Researcher: The target is a methyltransferase type 11 domain-containing protein from Legionellaceae: MLIERQIRQYRALNKWFHSPLGHFTAHEFLVNLDSTMEYSYGEILLQLGNCGDNPWLKKLNYMHKWIASPFYLANKKSQIECALNQLPLERNSIDCIIAPLTLEPFGSSLSLIDEIDRLLSPMGFVILLGINPWSLWGGAMKMGLLHCYDDTKVNMRTPFNLNRIFLQRGYRQYSLSSFCYIPPVSNPTLIKKLTFLDEIGKMLWPFPSGFYCYIAQKYQLIEPSLQIKLMSKPIKNYEAPLQPI

The starting nanobody, numbered sequentially rather than by an antibody scheme, is: QVQLVETGGGLVQPGGSLRLSCTASGFTFSYFSMNWVRQAPGKGLEWLSLINGEGDTTSYADSVKGRFTISRDNAKNTLYLQMNSLQPDDTAVYFCARSSAIIYGNRKAYFDHWGQGTQVTVSS

The two are predicted to dock like this:
């Protein structure tokens, strides 16, 4: 059980989103989402991990927005404090799952992706913000220069590898977009020059972007037998851990 | 290896006070939210109180709000429950429990470890 490791890494990620680079990343992700698209509305959204102020959640028009975190979040009403790969939620109960930089701490393990697949309703959406391993951001992450996670060892997947993993589970790619072609610097003069590099990267070659937004839909509907959603139940029962071996 | 041991139970008269202690070992105590739960004779479990890992956020069941105070000392790996204005209805076995999951909107908690409990009896 890696719960104590999850607590350290996801606490570090949350803290990183309050840094200048973290705010830049959050803004780029926010701009990349489109509030008019099919994935932007529904009944129940679950975010895996807390990421600073989560500014992108305002673009997602879900009736109920929950955040799962391995540690307690101050001032968050709708939260689940739990190991992210062992959530106490019924299968097929969530309409959208968003994982902003939250897959990387699990390394080569597919346990979080399998938990996403278990929880997501038929025709539901998964929204993933990932770091491109072949980018300057990926290089900086491997060298421990970004300090997003407490440990320096994370596994970054290319968007194509990630898509293959979800295709094998019956998902369809809904969209894939790339952003942040500039290196992780804060110098204003360099920002002007980096705007030029961003234009070149878009025009000439799939120049490795720092980040990508991968959106997939869980395809193949079988009439689900849905149970009562947890947020409609009062706290009356205390259960032993629901942990499969 | 995770171990939780409750102490401080006993017999007390109505209107009296008791302080329960729970000593934790085998895990990083400050990382986990901790709970007090009780079981009255012939009844099910009743959640009483929650404190987060840092100790700065607490929650109470309506039945004990204002009478019971949860606290923790992370340096001593110890959880406390101060119980005041005890009534005969408070007679139960009291358990210290570590949360494996907490759903705050619905106030549902899941426990992976708890102790043997300590008996609290309130009678004349």
């Amino acid at each position: 059980m890696l719960i104590e490791r999850q607590i350290r890494q996801y606490r570090a990620l949350n803290k990183w989103f309050h840094s200048p680079l973290g705010h830049f990343t959050a803004h780029e992700f926010l701009v990349n989402l489109d509030s008019t698209m099919e994935y932007s509305y529904g009944e129940i959204l679950l975010q895996l991990g807390n990421c600073g102020d989560n500014p992108w959640l305002k673009k997602l028009n879900y009736m109920h927005k929950w955040i799962a975190s391995p540690f307690y979040l101050a001032n968050k009403k709708s939260q689940i404090e739990c190991a992210l790969n062992q959530l106490p939620l019924e299968r097929n109960s969530i309409d959208c799952i968003i994982a902003p930089l939250t897959l990387e701490p699990f390394g080569s393990s597919l346990s979080l992706i399998d938990e996403i697949d278990r929880l997501l309703s038929p025709m539901g959406f998964v929204i993933l913000l990932g770091i491109n391993p072949w980018s300057l951001w990926g290089g900086a992450m491997k060298m421990g220069l970004l300090h997003c996670y407490d440990d320096t060892k994370v596994n970054m997947r290319t968007p194509f590898n990630l898509n293959r993993i979800f295709l094998q589970r019956g998902y369809r790619q809904y969209s894939l977009s790339s952003f942040c072609y500039i290196p992780p610097v804060s110098n204003p003069t360099l920002i002007k020059k980096l705007t030029f590099l961003d234009e070149i990267g878009k025009m000439l070659w799939p120049f490795p972007s720092g980040f990508y937004c991968y959106i997939a839909q869980k395809y193949q509907l079988i009439e689900p037998s849905l149970q009562i959603k947890l947020m409609s139940k009062p706290i009356k029962n205390y259960e032993a851990p629901l942990q499969p071996i | 290896q995770v171990q939780l041991v409750e102490t401080g139970g006993g017999l007390v008269q109505p209107g009296g006070s008791l302080r329960l202690s729970c000593t934790a070992s085998g895990f990083t105590f400050s990382y986990f939210s901790m709970n007090w739960v009780r079981q009255a004779p012939g009844k099910g479990l009743e959640w009483l109180s929650l404190i987060n890992g840092e100790g700065d956020t607490t929650s109470y069941a309506d039945s004990v709000k204002g009478r019971f105070t949860i606290s923790r000392d992370n340096a001593k790996n110890t959880l406390y429950l101060q119980m005041n204005s005890l009534q005969p209805d408070d007679t139960a076995v009291y358990f210290c429990a570590r949360s494996s999951a907490i759903i705050y909107g619905n106030r549902k908690a899941y426990f992976d470890h708890w102790g043997q409990g300590t008996q609290v009896t309130v009678s004349s």

Modeller: All structures and binding effects here are predictions, so experiments might show something different.

Researcher: Does T57F+Y110A in the binder improve binding to the target?

Modeller: No, it makes predicted binding far worse. In the starting design, T57 in CDR2 rests against target Y72, and Y110 in CDR3 against target P88 and E239. The variant has no reliable pose, and neither substitution can be blamed alone. The start remains the incumbent, our best design so far.

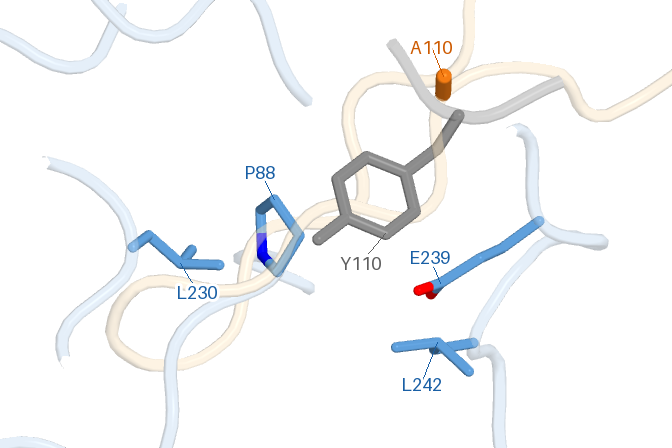
Y110A overlaid on the earlier pose, with the old side chain gray, the new one orange, and target residues including P88 and E239 blue. Here and below, any dashes link polar atoms that lie close in one sampled model; the text counts only contacts that most of the models share.

Researcher: Is the I103S+R107F variant a stronger binder than the incumbent, or a weaker one?

Modeller: A much weaker one, as modelled. Binder I103 sits among target W66, I80 and P88, while binder R107 has no consistent partner. The variant cannot be placed confidently. A small polar serine probably suits that hydrophobic patch poorly, though R107F may contribute.

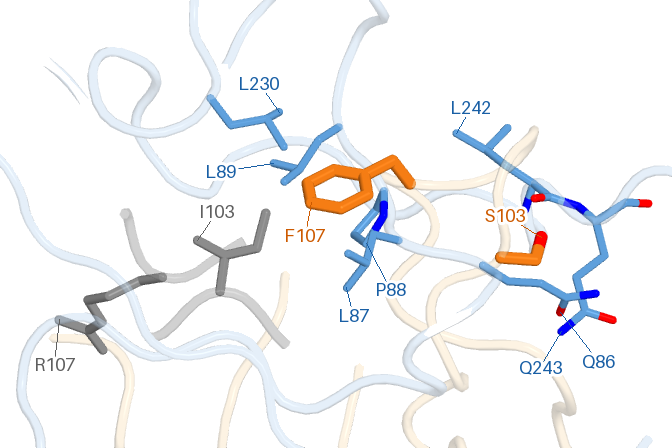
I103S+R107F overlaid on the earlier pose, with target P88, L242 and Q243.

Researcher: Should Y31S be avoided?

Modeller: Yes, predicted binding drops. This CDR1 tyrosine lies against E4, I7 and R8 on a target helix. The serine's contacts are uncertain, but it is presumably too small to cover the same surface.

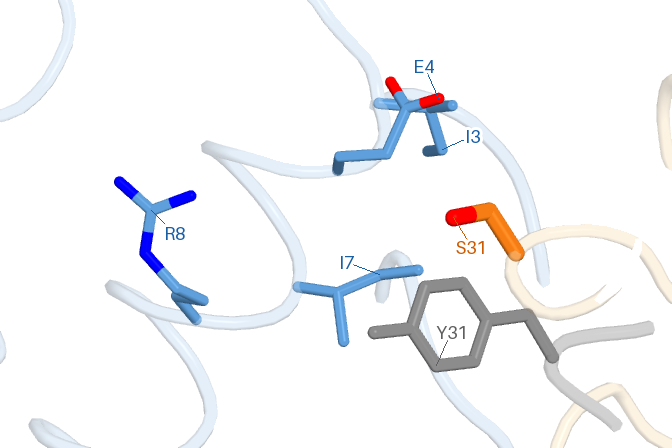
Y31S beside target I3, E4, I7 and R8.

Researcher: Does Y31D+I102V strengthen binding?

Modeller: No, computed binding stays about the same, so the incumbent stands. Binder D31 keeps only the packing against target I7 and brings a negative charge near target E4. In CDR3, V102 retains the backbone hydrogen bond with target E81 but loses the packing there. The pose shifts, and binder T28 loses its backbone hydrogen bond to target E4. The contacts don't explain why these losses cost so little.

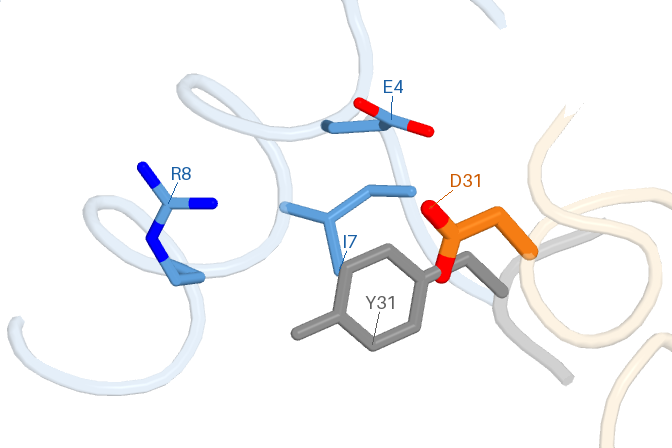
Y31D beside target E4, I7 and R8.

Researcher: Does E54I improve binding?

Modeller: No, it is predicted to make binding far worse. E54 in CDR2 forms a salt bridge with target R11. No dependable pose emerges with isoleucine, which cannot pair with that positive charge, a likely reason for the drop.

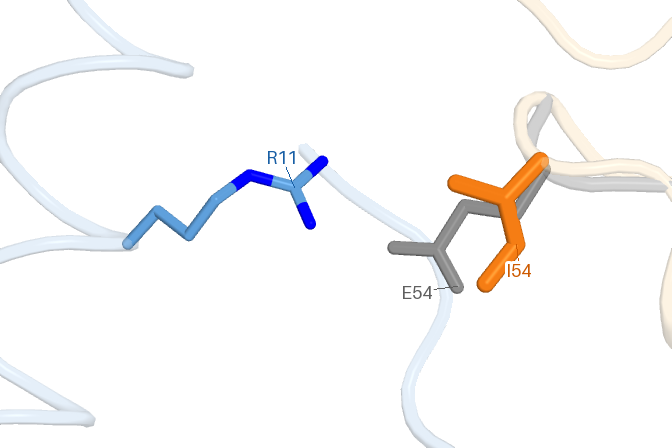
E54I overlaid on the earlier pose, with target R11.

Researcher: Which better describes I102L+Y104K, stronger than the incumbent or weaker?

Modeller: Far weaker, by prediction. Binder I102 and Y104 make backbone hydrogen bonds with E81 and Q79 on a target strand. The tyrosine also lies against target Y72 and Q79 and hydrogen-bonds to E81. The variant's placement is unclear. Lysine lacks the ring, and leucine favors an extended backbone less than isoleucine does, so either could matter.

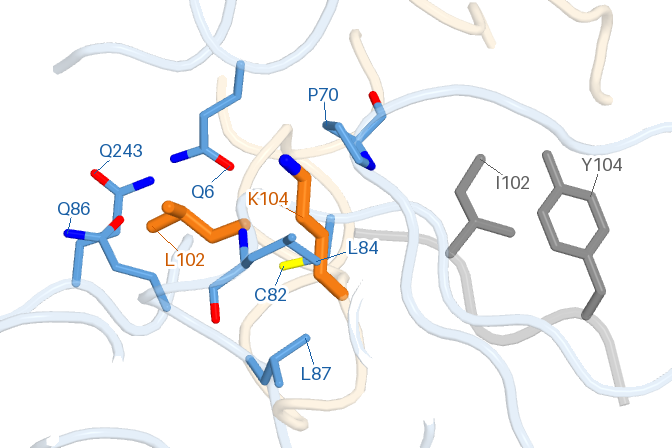
I102L+Y104K overlaid on the earlier pose, with target P70, C82 and L84.

Researcher: Should K108A+D112G be avoided?

Modeller: No, it boosts predicted binding greatly, and this variant becomes the incumbent. In CDR3, K108 gives up a salt bridge with target E239 for an alanine that grazes target N237. D112 has no stable contact, and its glycine replacement just brushes target L242. Binder F32 gains packing against target I7, while binder G105 loses its backbone hydrogen bond with target K77. That hardly explains so large a gain. The loop may settle more favorably, but neither substitution can take the credit alone.

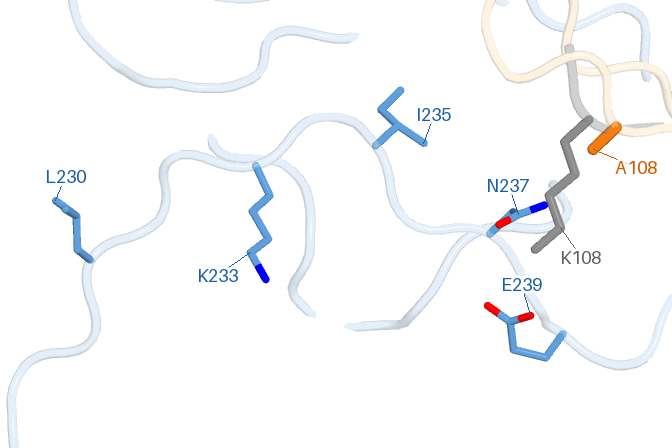
K108A with target I235, N237 and E239.

Researcher: Does Y104R strengthen the new incumbent's binding?

Modeller: No, modelled binding gets much weaker. Arginine keeps the packing against target Y72 and Q79 and the backbone bond with Q79. It even adds a hydrogen bond to Y72, and binder L45 meets target P241. However, the hydrogen bond to target E81 disappears, suggesting that this site prefers tyrosine's flat ring and well-placed hydroxyl to a flexible, charged chain.

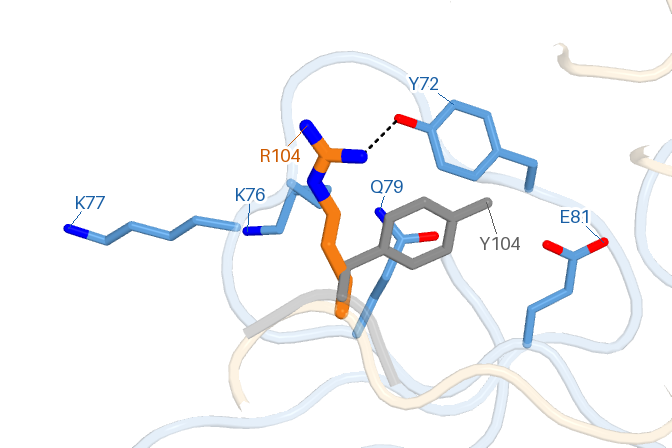
Y104R with target Y72, Q79 and E81.

Researcher: Does A101L+G105A improve binding?

Modeller: No, expected binding is far worse. In CDR3, A101 nestles against target C82 and P88, and G105 lightly touches target W66, K77 and Q79. The variant has no trustworthy pose. Leucine may crowd the site, or losing glycine may restrict the loop's shape.

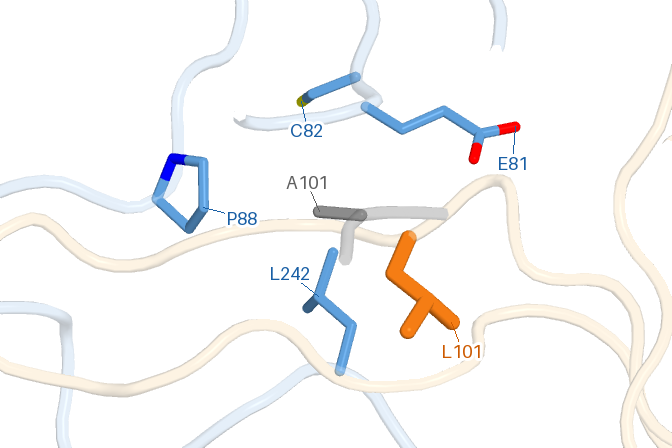
A101L overlaid on the earlier pose, with target C82 and P88.

Researcher: Is A101I+F111M a stronger binder than the incumbent, or a weaker one?

Modeller: A far weaker one in the prediction. Binder F111 only skims target L242 and Q243, whereas A101 fits against target C82 and P88. The new contacts are unresolved. Excess bulk at binder position 101 is again plausible, though this trial doesn't isolate it.

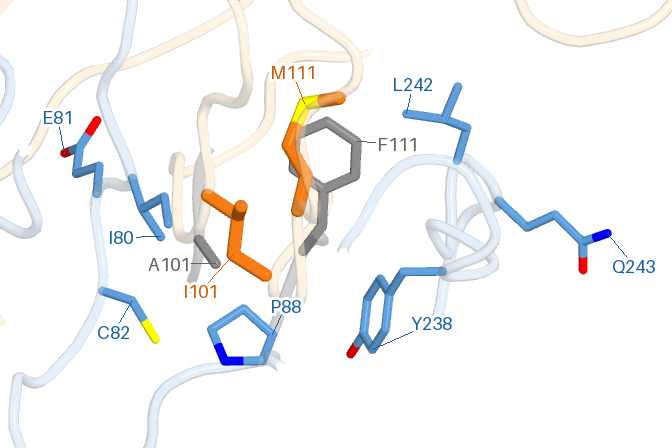
A101I+F111M with target C82, P88, L242 and Q243.

Researcher: Should S33R+A101E be avoided?

Modeller: Yes, computed binding drops sharply. S33 in CDR1 hydrogen-bonds to target E81, and arginine may be too long there despite its complementary charge. Glutamate at binder position 101 would bring bulk and charge to the largely nonpolar target C82 and P88. With no reliable pose, both explanations remain inferences.

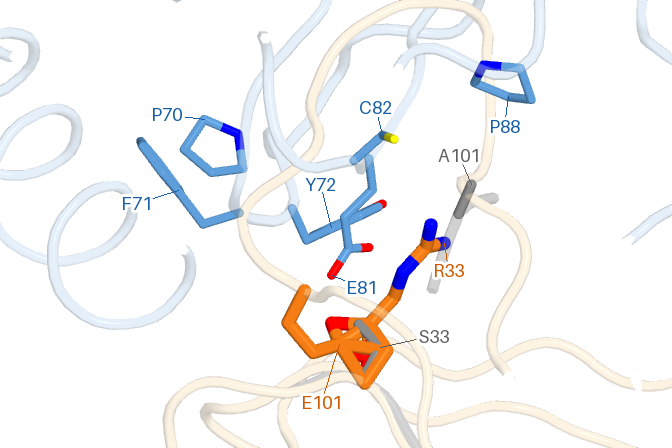
S33R+A101E overlaid on the earlier pose, with target E81, C82 and P88.

Researcher: Does T57F+A108E strengthen binding?

Modeller: Yes, it strengthens predicted binding, and both substitutions join the incumbent. F57 lies against target Y72 as threonine does, perhaps offering that ring a broader surface. A108's faint contact with target N237 goes, and E108 finds no steady partner. Binder framework residues L45 and W114 gain packing against target L242. T57F is also part of the unfavorable first trial, so the accompanying residues seem to matter, and the gain belongs to the pair.

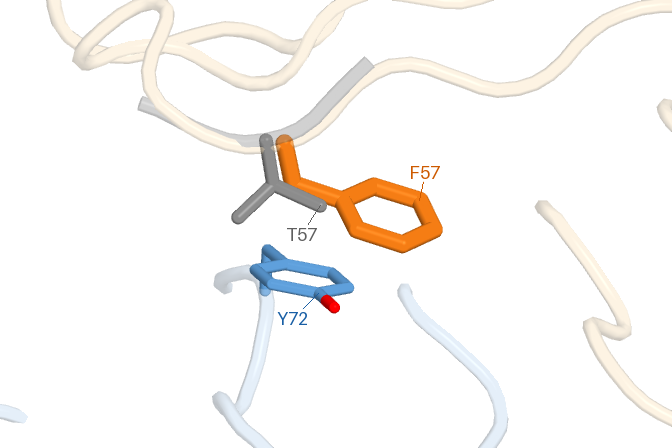
T57F beside target Y72.

Researcher: Does N52Y+I102T improve binding?

Modeller: No, modelled binding becomes far worse. N52 in CDR2 rests against target Y72, and binder I102 both packs against and backbone-bonds with target E81. The variant's pose is uncertain. Tyrosine could overfill its site, while threonine offers less nonpolar surface than isoleucine.

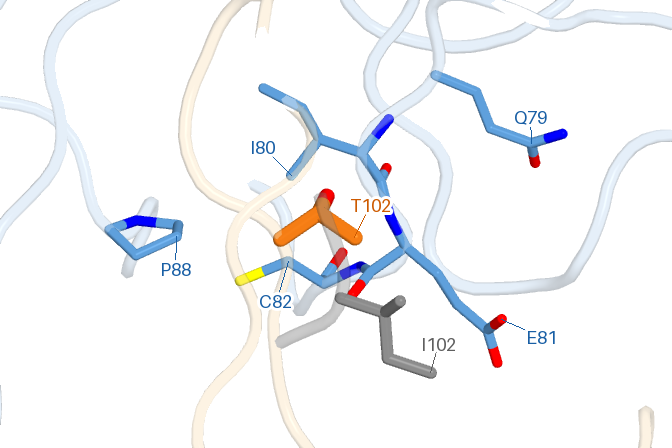
I102T overlaid on the earlier pose, with target Q79, I80 and E81.

Researcher: Which better describes Y110A alone, stronger than the incumbent or weaker?

Modeller: Stronger, by prediction, and it becomes the incumbent. Binder Y110 lies against target P88, N237, Y238 and E239, whereas alanine only grazes target A240, P241 and L242. The pose shifts, and target L242 leaves binder L45 and W114 for I103. Target I245 gains packing from framework W47 and a backbone hydrogen bond with binder R107. Removing the ring may let the target's C-terminal tail settle differently. Since T57F+Y110A fares badly on the starting design, the benefit probably depends on the changes at binder positions 108, 112 or both.

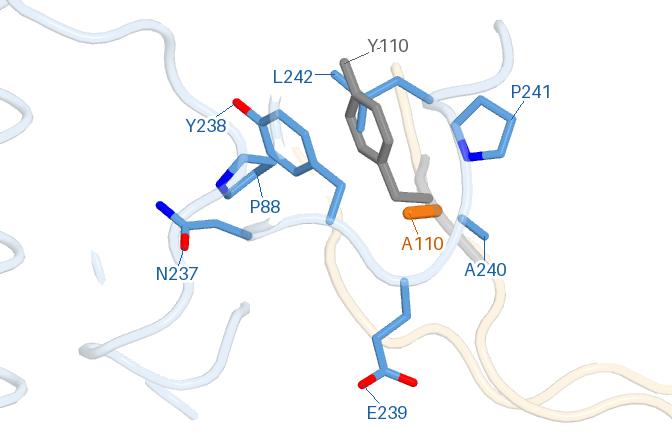
Y110A with target P88 and N237 through L242.

Researcher: Should Y31D alone be avoided?

Modeller: Yes, predicted binding drops, and the incumbent stays. Aspartate keeps contact with target I7 but loses tyrosine's packing against target E4 and R8, probably covering too little of the helix. The earlier neutral result involves both I102V and a different background, so the cost appears to depend on context.

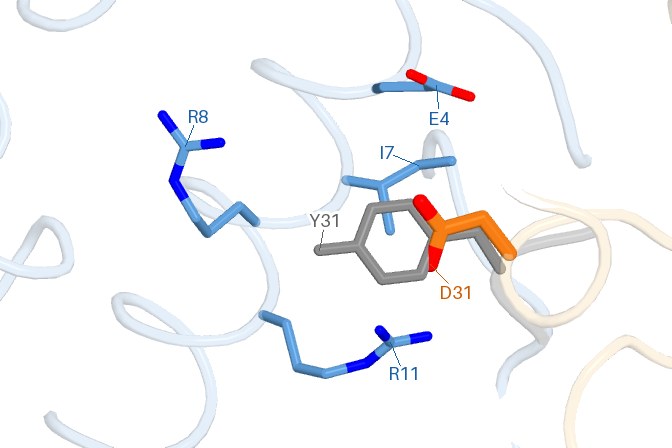
Y31D with target E4, I7, R8 and R11.

Researcher: Which design is best overall?

Modeller: The one carrying T57F+K108E+Y110A+D112G relative to the start. It is predicted to bind far better, with a confidently modelled interface: QVQLVETGGGLVQPGGSLRLSCTASGFTFSYFSMNWVRQAPGKGLEWLSLINGEGDFTSYADSVKGRFTISRDNAKNTLYLQMNSLQPDDTAVYFCARSSAIIYGNREAAFGHWGQGTQVTVSS

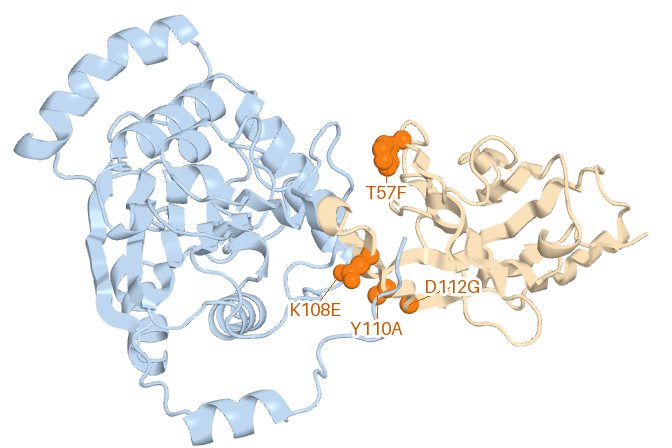
The final complex, with the target pale blue, the binder pale orange, and side chains that differ from the start as orange spheres.

Researcher: What does this target want from a binder?

Modeller: The predictions favor a CDR3 whose residues 102, 104 and 105 pair backbone to backbone with target E81, Q79 and K77. Tyrosine suits binder position 104, and paired trials suggest keeping 101 small and 103 hydrophobic. In CDR1, they favor tyrosine at 31, alongside T28 and F32 on the target helix, and a small hydrogen-bonding residue at 33 for target E81. In CDR2, N52 and F57 meet target Y72. Glutamate is preferred to isoleucine at 54, although its salt bridge is not among the final contacts.

With E108 and G112 present, they also favor alanine at binder position 110. The target's tail then makes backbone bonds with binder R107 and A109 and rests against binder W47, E108 and F111.

They disfavor shrinking binder Y31 or putting a positive residue at 104. Less certainly, because those trials involve paired substitutions, they also disfavor bulk at 33, 52 or 101 and polar residues at 102 or 103.